Mutating a minibinder against a beta/gamma crystallin

The target is a beta/gamma crystallin from Roseateles, possibly a single domain of the protein: MNSPLICAGLGLLALGTAHAELVDIRWNDAGRFEYQAQIAPAKFAEVCGKLGKGQRVDWSFRAERPTQFNIHYHESKQVVYPAKVDGASAAEGQLNPALDQDFCWMWSNKTDKPIALTLTLQR

The starting design is an 86-residue helical minibinder: SEEVLKELEELLDEFEEKFSKKEKVEEEELEEAAEIIANFVIENGLYTKEMTREELEELFQKVKYEPYPRVLVKVIEKAIEKILSQ

Backbone model:
């Protein structure tokens, strides 16, 4: 009878939030970052971090269903794509930054169902 | 209209350029930019009361289909909040 202390009001505040999940890379002591999310329908998740030229990152992800995936950075008004895959439920690779820049891993959910995602980054 | 959407794109590009020259953008600057963008959208008839949050989000996707830089994602989200709170 008294359990609904966490009110609809908090839920309403959550409903006014972003269509995106924006995450900064935070390396642990072993140079590893692990990230898990559920990407709502028509939303995206984006994991970004500053990398120096030649600071190689091994990356892998697995998604419950295919996503539109890319790795990108912004250079003036241009978007550059070291990786771009139009529909993948899993992929892996190695990013070798060609310049000092803020690099973003991005997954877009173009479906009407939530998509569970896991990402591993290793420097 | 297409012309108004191009003007909105130009406004967003101006903020992108302004913020790209800064290592850190303060919350006040984000709010100020969001107010300007929200007012532009309202004053130029890009928003009607029948529009949902999702339709407003789609409006900004029509302006630019490539990923927005993170600072603009934050500004756009604040602008949508301001529009919907009218």
């Amino acid at each position: 009878m008294n359990s609904p202390l966490i009110c609809a009001g908090l839920g309403l505040l959550a409903l006014g939030t972003a269509h995106a999940e924006l995450v900064d890379i935070r390396w642990n002591d072993a140079g590893r970052f692990e990230y898990q999310a559920q990407i709502a329908p028509a939303k995206f998740a984006e994991v970004c971090g500053k990398l120096g030229k030649g600071q190689r990152v091994d990356w892998s992800f697995r998604a419950e269903r295919p996503t539109q995936f890319n790795i990108h950075y912004h250079e003036s008004k241009q978007v550059v794509y070291p990786a771009k895959v139009d529909g993948a439920s899993a992929a892996e690779g190695q990013l070798n930054p060609a310049l000092d820049q803020d690099f973003c891993w991005m997954w877009s959910n173009k479906t009407d169902k939530p998509i569970a995602l896991t990402l591993t980054l290793q420097r | 209209s297409e012309e108004v959407l191009k003007e909105l794109e130009e406004l967003l590009d101006e903020f992108e350029e302004k913020f790209s020259k800064k290592e850190k953008v303060e919350e006040e600057e984000l709010e100020e930019a969001a107010e300007i963008i929200a007012n532009f959208v309202i004053e130029n008839g890009l928003y009607t009361k029948e529009m949902t949050r999702e339709e407003l989000e789609e409006l900004f996707q029509k302006v630019k289909y490539e990923p927005y830089p993170r600072v603009l994602v934050k500004v756009i989200e604040k602008a949508i909040e301001k529009i919907l709170s009218q």

The site combines target strand residues, including Leu22, Asp24, Glu46, His74 and Val79, with loop residues such as His19 and Lys77. The binder meets it with Glu57 in helix 3, a loop containing Glu66, Pro67 and Pro69, and one face of helix 4, including Arg70 and Val73. All structures and binding changes here are computed by a model rather than measured. Each step mutates the running best and is compared with it.

Step 1. Val73Ala is predicted to weaken binding. In helix 4, valine packs against target Leu22, which alanine only grazes. The pose shifts, the backbone of binder Tyr68 gains a hydrogen bond to target His74, and binder Glu66 leaves target Val79. Alanine seems too small for this hydrophobic contact, and valine stays.

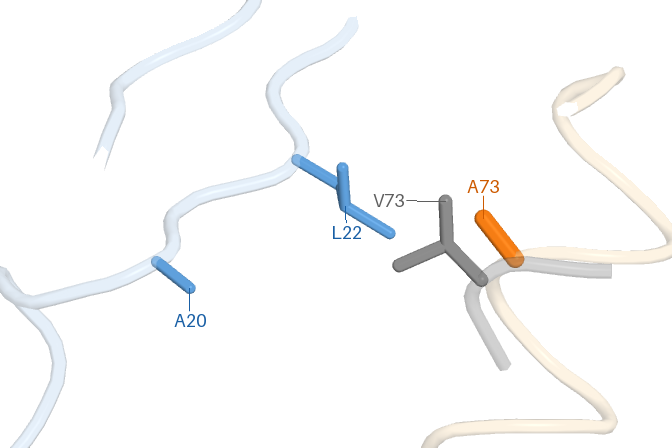
Val73Ala near target Ala20 and Leu22, with the old side chain gray, the new one orange and target residues blue. Throughout, dashed lines are the polar contacts of just the one model drawn; some don't hold up in repeat predictions, and the text doesn't count them.

Step 2. Asn39Asp is predicted to be neutral. Neither side chain at this helix 2 position makes lasting contact with the target, so the added charge probably goes unnoticed. The mutation is not kept.

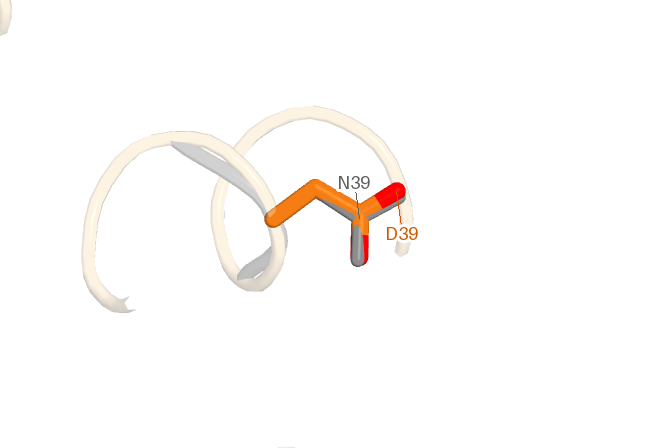
Asn39Asp, with the old binder laid onto the new pose and no target residue close enough to draw.

Step 3. Asp13Glu + Arg70Lys is predicted to be strongly deleterious, and the model cannot place the binder reliably. Asp13, in helix 1, only brushes target Lys77. Arg70 does much more with the target: it packs against Leu22 and Cys48, hydrogen-bonds to the backbone of Val23 and Glu46, and forms salt bridges with Asp24 and Glu46. Lysine keeps the charge but lacks the branched guanidinium group, making it the likelier cause in this discarded pair.

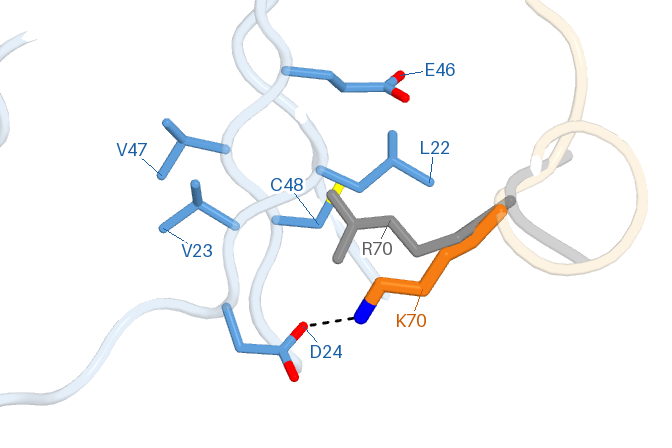
Arg70Lys among target Leu22, Val23, Asp24, Glu46 and Cys48.

Step 4. With Glu16Ile + Glu81Ala, the design is predicted to bind much more tightly and becomes the running best. In helix 1, Glu16 only skims target Ser76 and Lys77, whereas isoleucine, in a shifted pose, packs against Lys77, plausibly along its hydrocarbon stem. Position 81, in helix 4, has no steady contact before or after. The new packing could explain the gain, but neither mutation is tested alone.

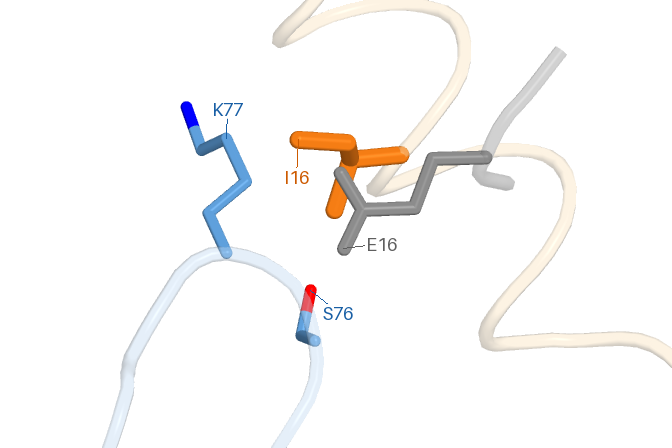
Glu16Ile beside target Ser76 and Lys77.

Step 5. For Pro69Glu + Arg70Tyr the predicted effect is strongly negative, with no dependable pose. The pair removes the loop proline that rests on target His74 and the arginine that pairs with target Asp24 and Glu46. Tyrosine cannot form those salt bridges, and glutamate may loosen the loop. Either could be responsible, and both are dropped.

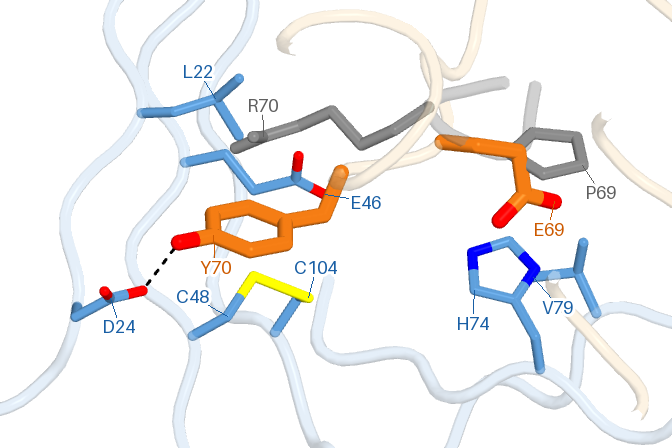
Pro69Glu + Arg70Tyr near target Leu22, Asp24, Glu46 and His74.

Step 6. Ile16Val + Arg53Ser is predicted to weaken binding greatly. The shorter valine loses the packing on target Lys77, and serine in helix 3 loses a faint contact with target Thr17. As the pose shifts, binder Glu17 also leaves Lys77, while helix 4 gains contacts with target Ala20, Leu22 and Phe44. These evidently do not compensate, and the pair is set aside without either mutation being singled out.

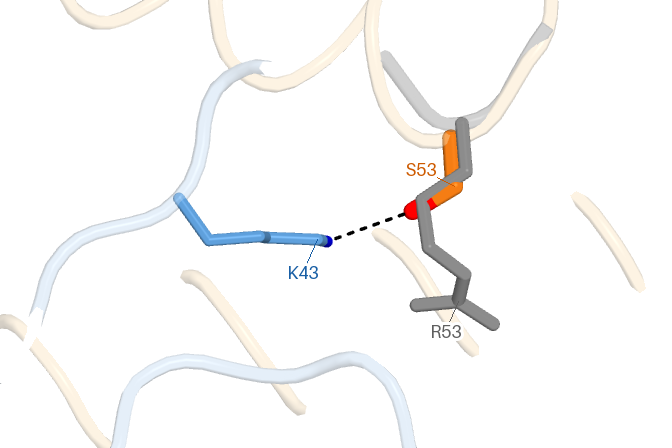
Arg53Ser near target Lys43, with the old binder laid onto the new pose.

Step 7. Glu66Val is predicted to be deleterious. Both residues pack from the binder's loop against target Val79, so the contacts do not explain the loss. A hydrophobic neighbor does not always call for a more hydrophobic side chain, and glutamate stays.

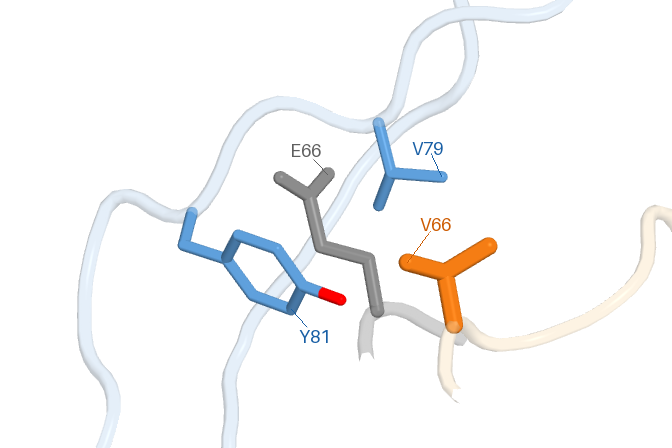
Glu66Val beside target Val79 and Tyr81.

Step 8. Tyr65Pro leaves predicted binding about the same. This loop position has no persistent target contact with either residue and appears to tolerate proline's backbone restraint. The running best is unchanged.

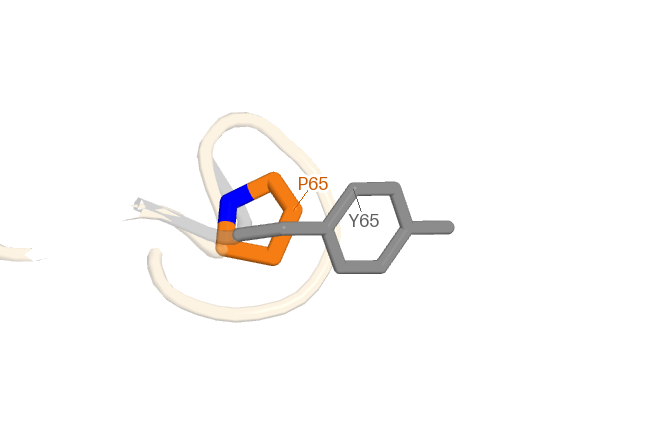
Tyr65Pro, with no target residue near enough to show.

Step 9. Val73Ala, now made in the design carrying Ile16 and Ala81, is predicted to bind much more weakly. Again alanine scarcely reaches target Leu22, and again binder Glu66 loses target Val79. The agreement with step 1 suggests that valine's bulk helps seat both its helix and the preceding loop, and it is retained.

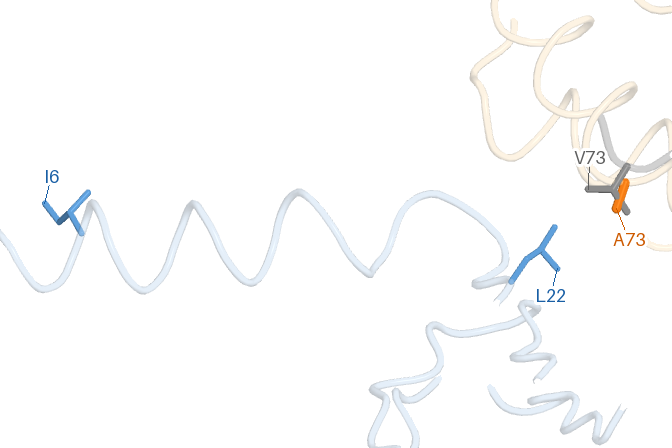
Val73Ala near target Ile6 and Leu22.

Step 10. The predicted effect of Ser20Ala + Tyr68Arg is negative. In the running best, Ser20 of helix 1 packs against target Ser76 and hydrogen-bonds to it; alanine, lacking the hydroxyl, does neither. Loop position 68 only grazes target His74 with either residue, but binder Glu66 loses target Val79. Both mutations may contribute, and neither is kept.

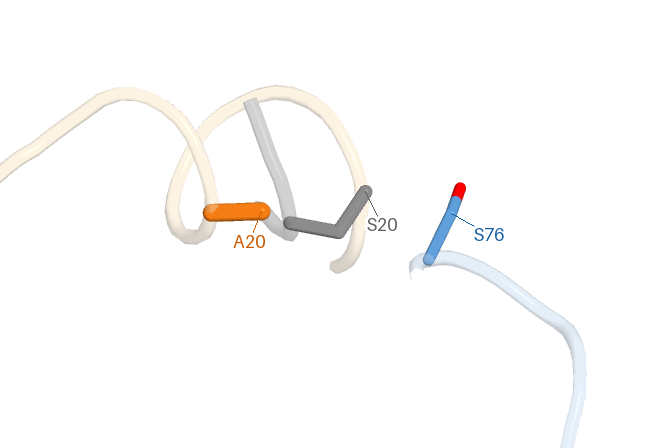
Ser20Ala beside target Ser76.

Step 11. Val71Pro is predicted to strengthen binding and joins the running best. Neither residue makes steady contact with the target, so any explanation is indirect. Position 71 lies in the first turn of helix 4, where proline is often well accommodated, and it may steady the backbone next to binder Arg70.

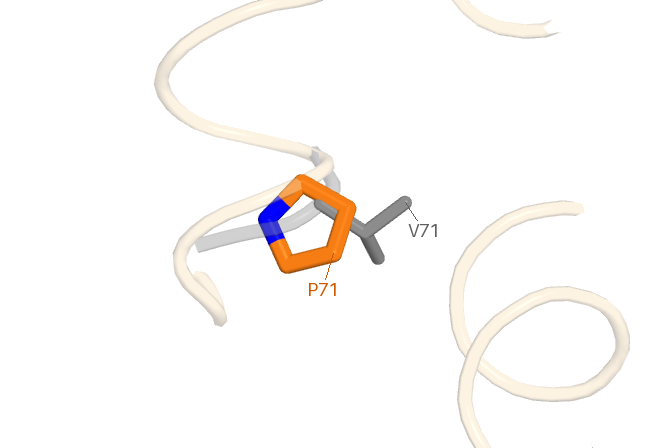
Val71Pro, with no target residue within drawing range.

Step 12. Glu17Asp + Glu66Arg is predicted to be strongly deleterious. The shorter aspartate in helix 1 still brushes target Ser76 but no longer Lys77, and Arg66 packs on target Phe44 instead of Val79. Binder Pro67 and Tyr68 gain contacts, yet binder Arg70 loses its hydrogen bond to the backbone of target Glu46. That disturbance may outweigh the gains, and the pair is rejected.

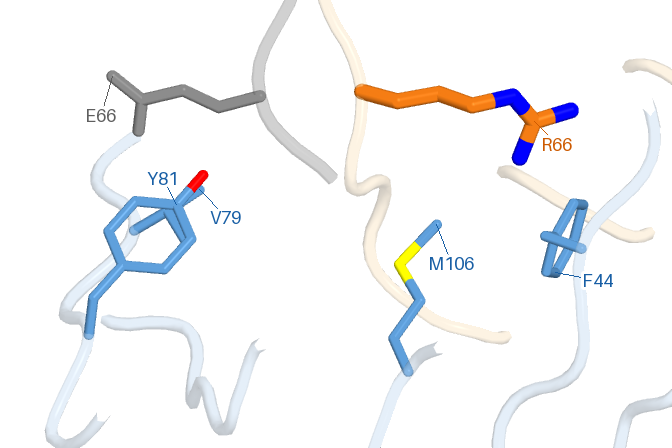
Glu66Arg among target Phe44, Val79, Tyr81 and Met106.

Step 13. With Pro69His, the design is predicted to bind far more weakly. Histidine still packs on target His74, but the loop's other contacts rearrange: binder Glu66 trades target Val79 for Met106, and binder Pro67 picks up Val79. Proline, which stays, probably matters for the shape it gives the loop as well as for its own contact.

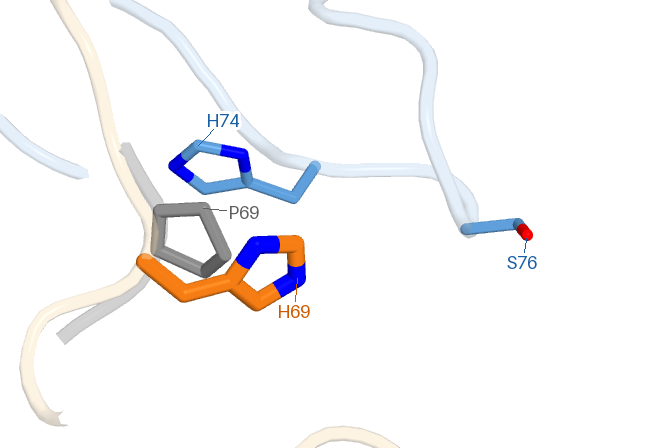
Pro69His beside target His74 and Ser76.

Step 14. Glu57Lys + Arg70Lys is predicted to weaken binding severely, leaving no trustworthy pose. In helix 3, Glu57 packs against and hydrogen-bonds to target His19 and forms a salt bridge with target Lys43. Lysine there would face a like charge, while the Arg70 network is disturbed as in step 3. The effects cannot be separated, and both mutations are discarded.

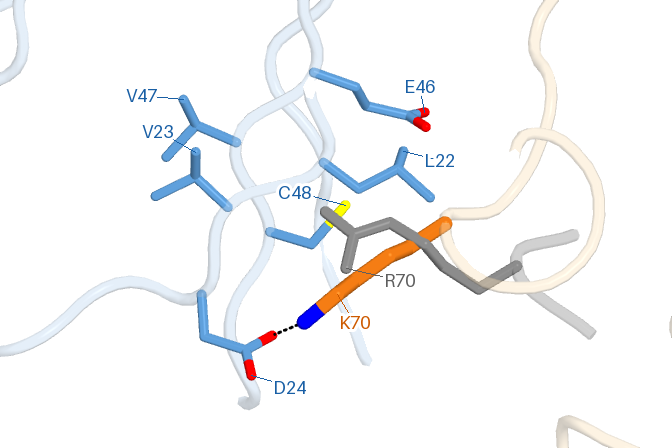
Arg70Lys near target Leu22, Asp24, Glu46 and Cys48.

Step 15. For Glu57Asp + Arg70Met the predicted effect is again strongly negative, and the binder's placement is uncertain. Aspartate keeps the charge but may fall short of target His19 and Lys43. Methionine offers a greasy chain for target Leu22 but nothing for the acidic residues nearby. Neither is carried forward.

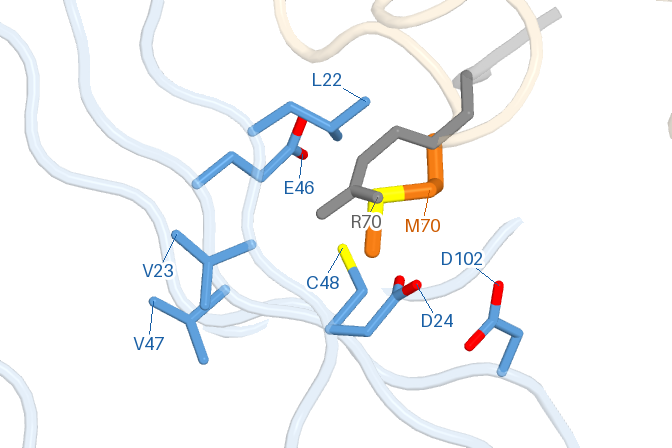
Arg70Met among target Leu22, Asp24, Glu46, Cys48 and Asp102.

Step 16. Arg70Gln is predicted to weaken binding greatly. Glutamine still packs on target Leu22 and Cys48 and hydrogen-bonds to Glu46, and binder Pro67 gains target Val79, but the salt bridges and backbone hydrogen bonds of arginine are gone. This single mutation shows that Arg70 matters in its own right. Together with the lysine variants, it suggests that the site needs both the charge and the hydrogen-bonding geometry of arginine, which stays.

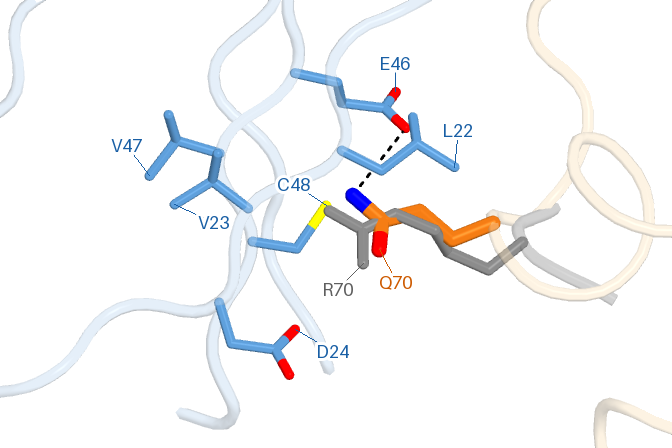
Arg70Gln among target Leu22, Val23, Asp24, Glu46 and Cys48.

Step 17. Arg53Ala is predicted to be deleterious and is not kept. Neither residue at this helix 3 position holds a steady target contact, so the interface offers no direct explanation. The result does suggest that losing Arg53 contributes to the outcome of step 6.

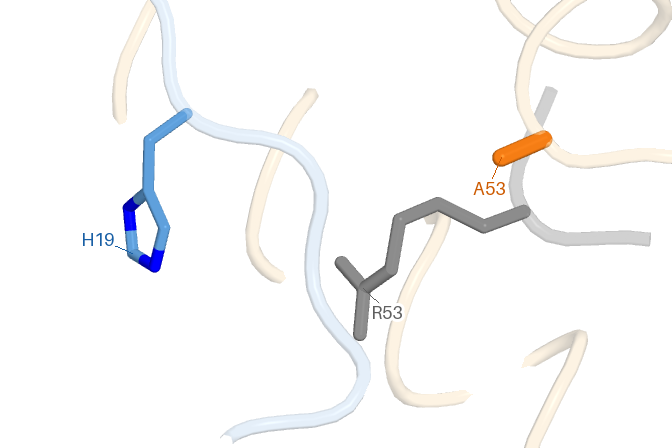
Arg53Ala near target His19.

Step 18. Glu54Trp + Pro69His is predicted to bind much more weakly, with no reliable pose. Glu54, in helix 3, only grazes target Lys43, while Pro69 rests on target His74. Since Pro69His is very costly alone, this rejected pair says little about tryptophan.

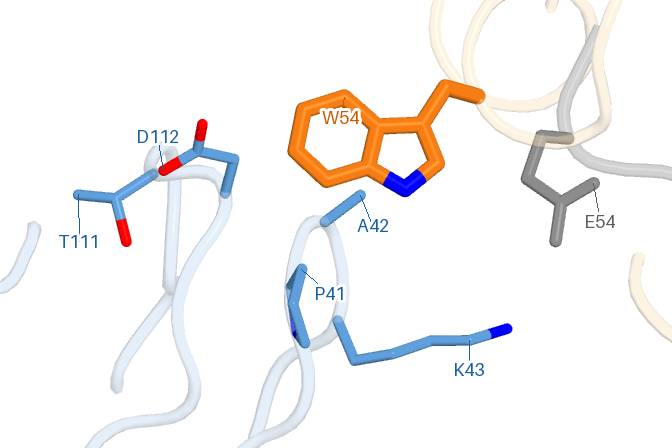
Glu54Trp near target Pro41, Ala42, Lys43, Thr111 and Asp112.

Step 19. Asp13Tyr + Tyr68Arg is predicted to be strongly deleterious and is dropped. Tyr13 packs on target Lys77, as aspartate does in the running best, but binder Ile16 loses that contact, perhaps crowded out by the ring. Arg68 only brushes target His74, like the tyrosine it replaces. Binder Pro67 gains target Val79 while Glu66 loses it, a loss also seen with Tyr68Arg in step 10.

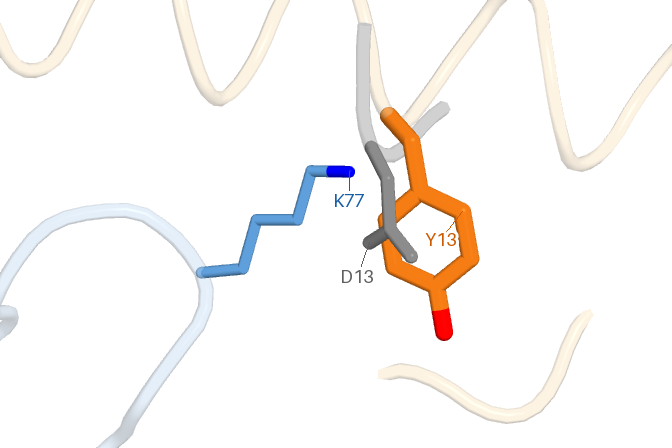
Asp13Tyr beside target Lys77.

The best design overall comes from step 11 and carries Glu16Ile + Val71Pro + Glu81Ala. It is predicted to bind much more tightly than the starting design, with a confidently modelled interface. Its sequence is: SEEVLKELEELLDEFIEKFSKKEKVEEEELEEAAEIIANFVIENGLYTKEMTREELEELFQKVKYEPYPRPLVKVIEKAIAKILSQ

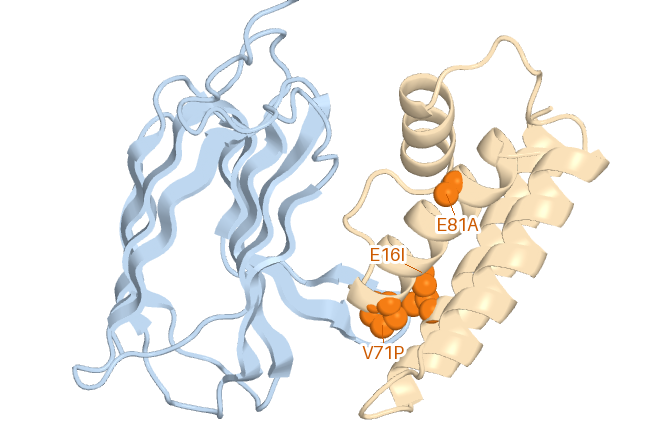
The final complex, with the target pale blue, the binder pale orange and side chains that differ from the start as orange spheres.

The predictions favor a binder anchored by arginine at position 70, lying against target Leu22 and Cys48 while engaging Asp24, Glu46 and the nearby backbone. Beside it, position 73 needs the hydrophobic bulk of valine against target Leu22 and Phe44. In the binder's loop, the preferred arrangement puts Glu66 on target Val79, Pro67 on His72, Tyr81 and Met106, and Pro69 on His74. Glu57 suits target His19 and Lys43, and Asp13 and Ile16 pack on target Lys77, although none of these is mutated alone. Pro71 and Arg53 are favored without steady contact.

The predictions argue against replacing Arg70, shrinking Val73, or exchanging Glu66 or Pro69, even when the new residue keeps the same packing partner. Contacts gained as the loop rearranges do not appear to repay the loss of its original fit.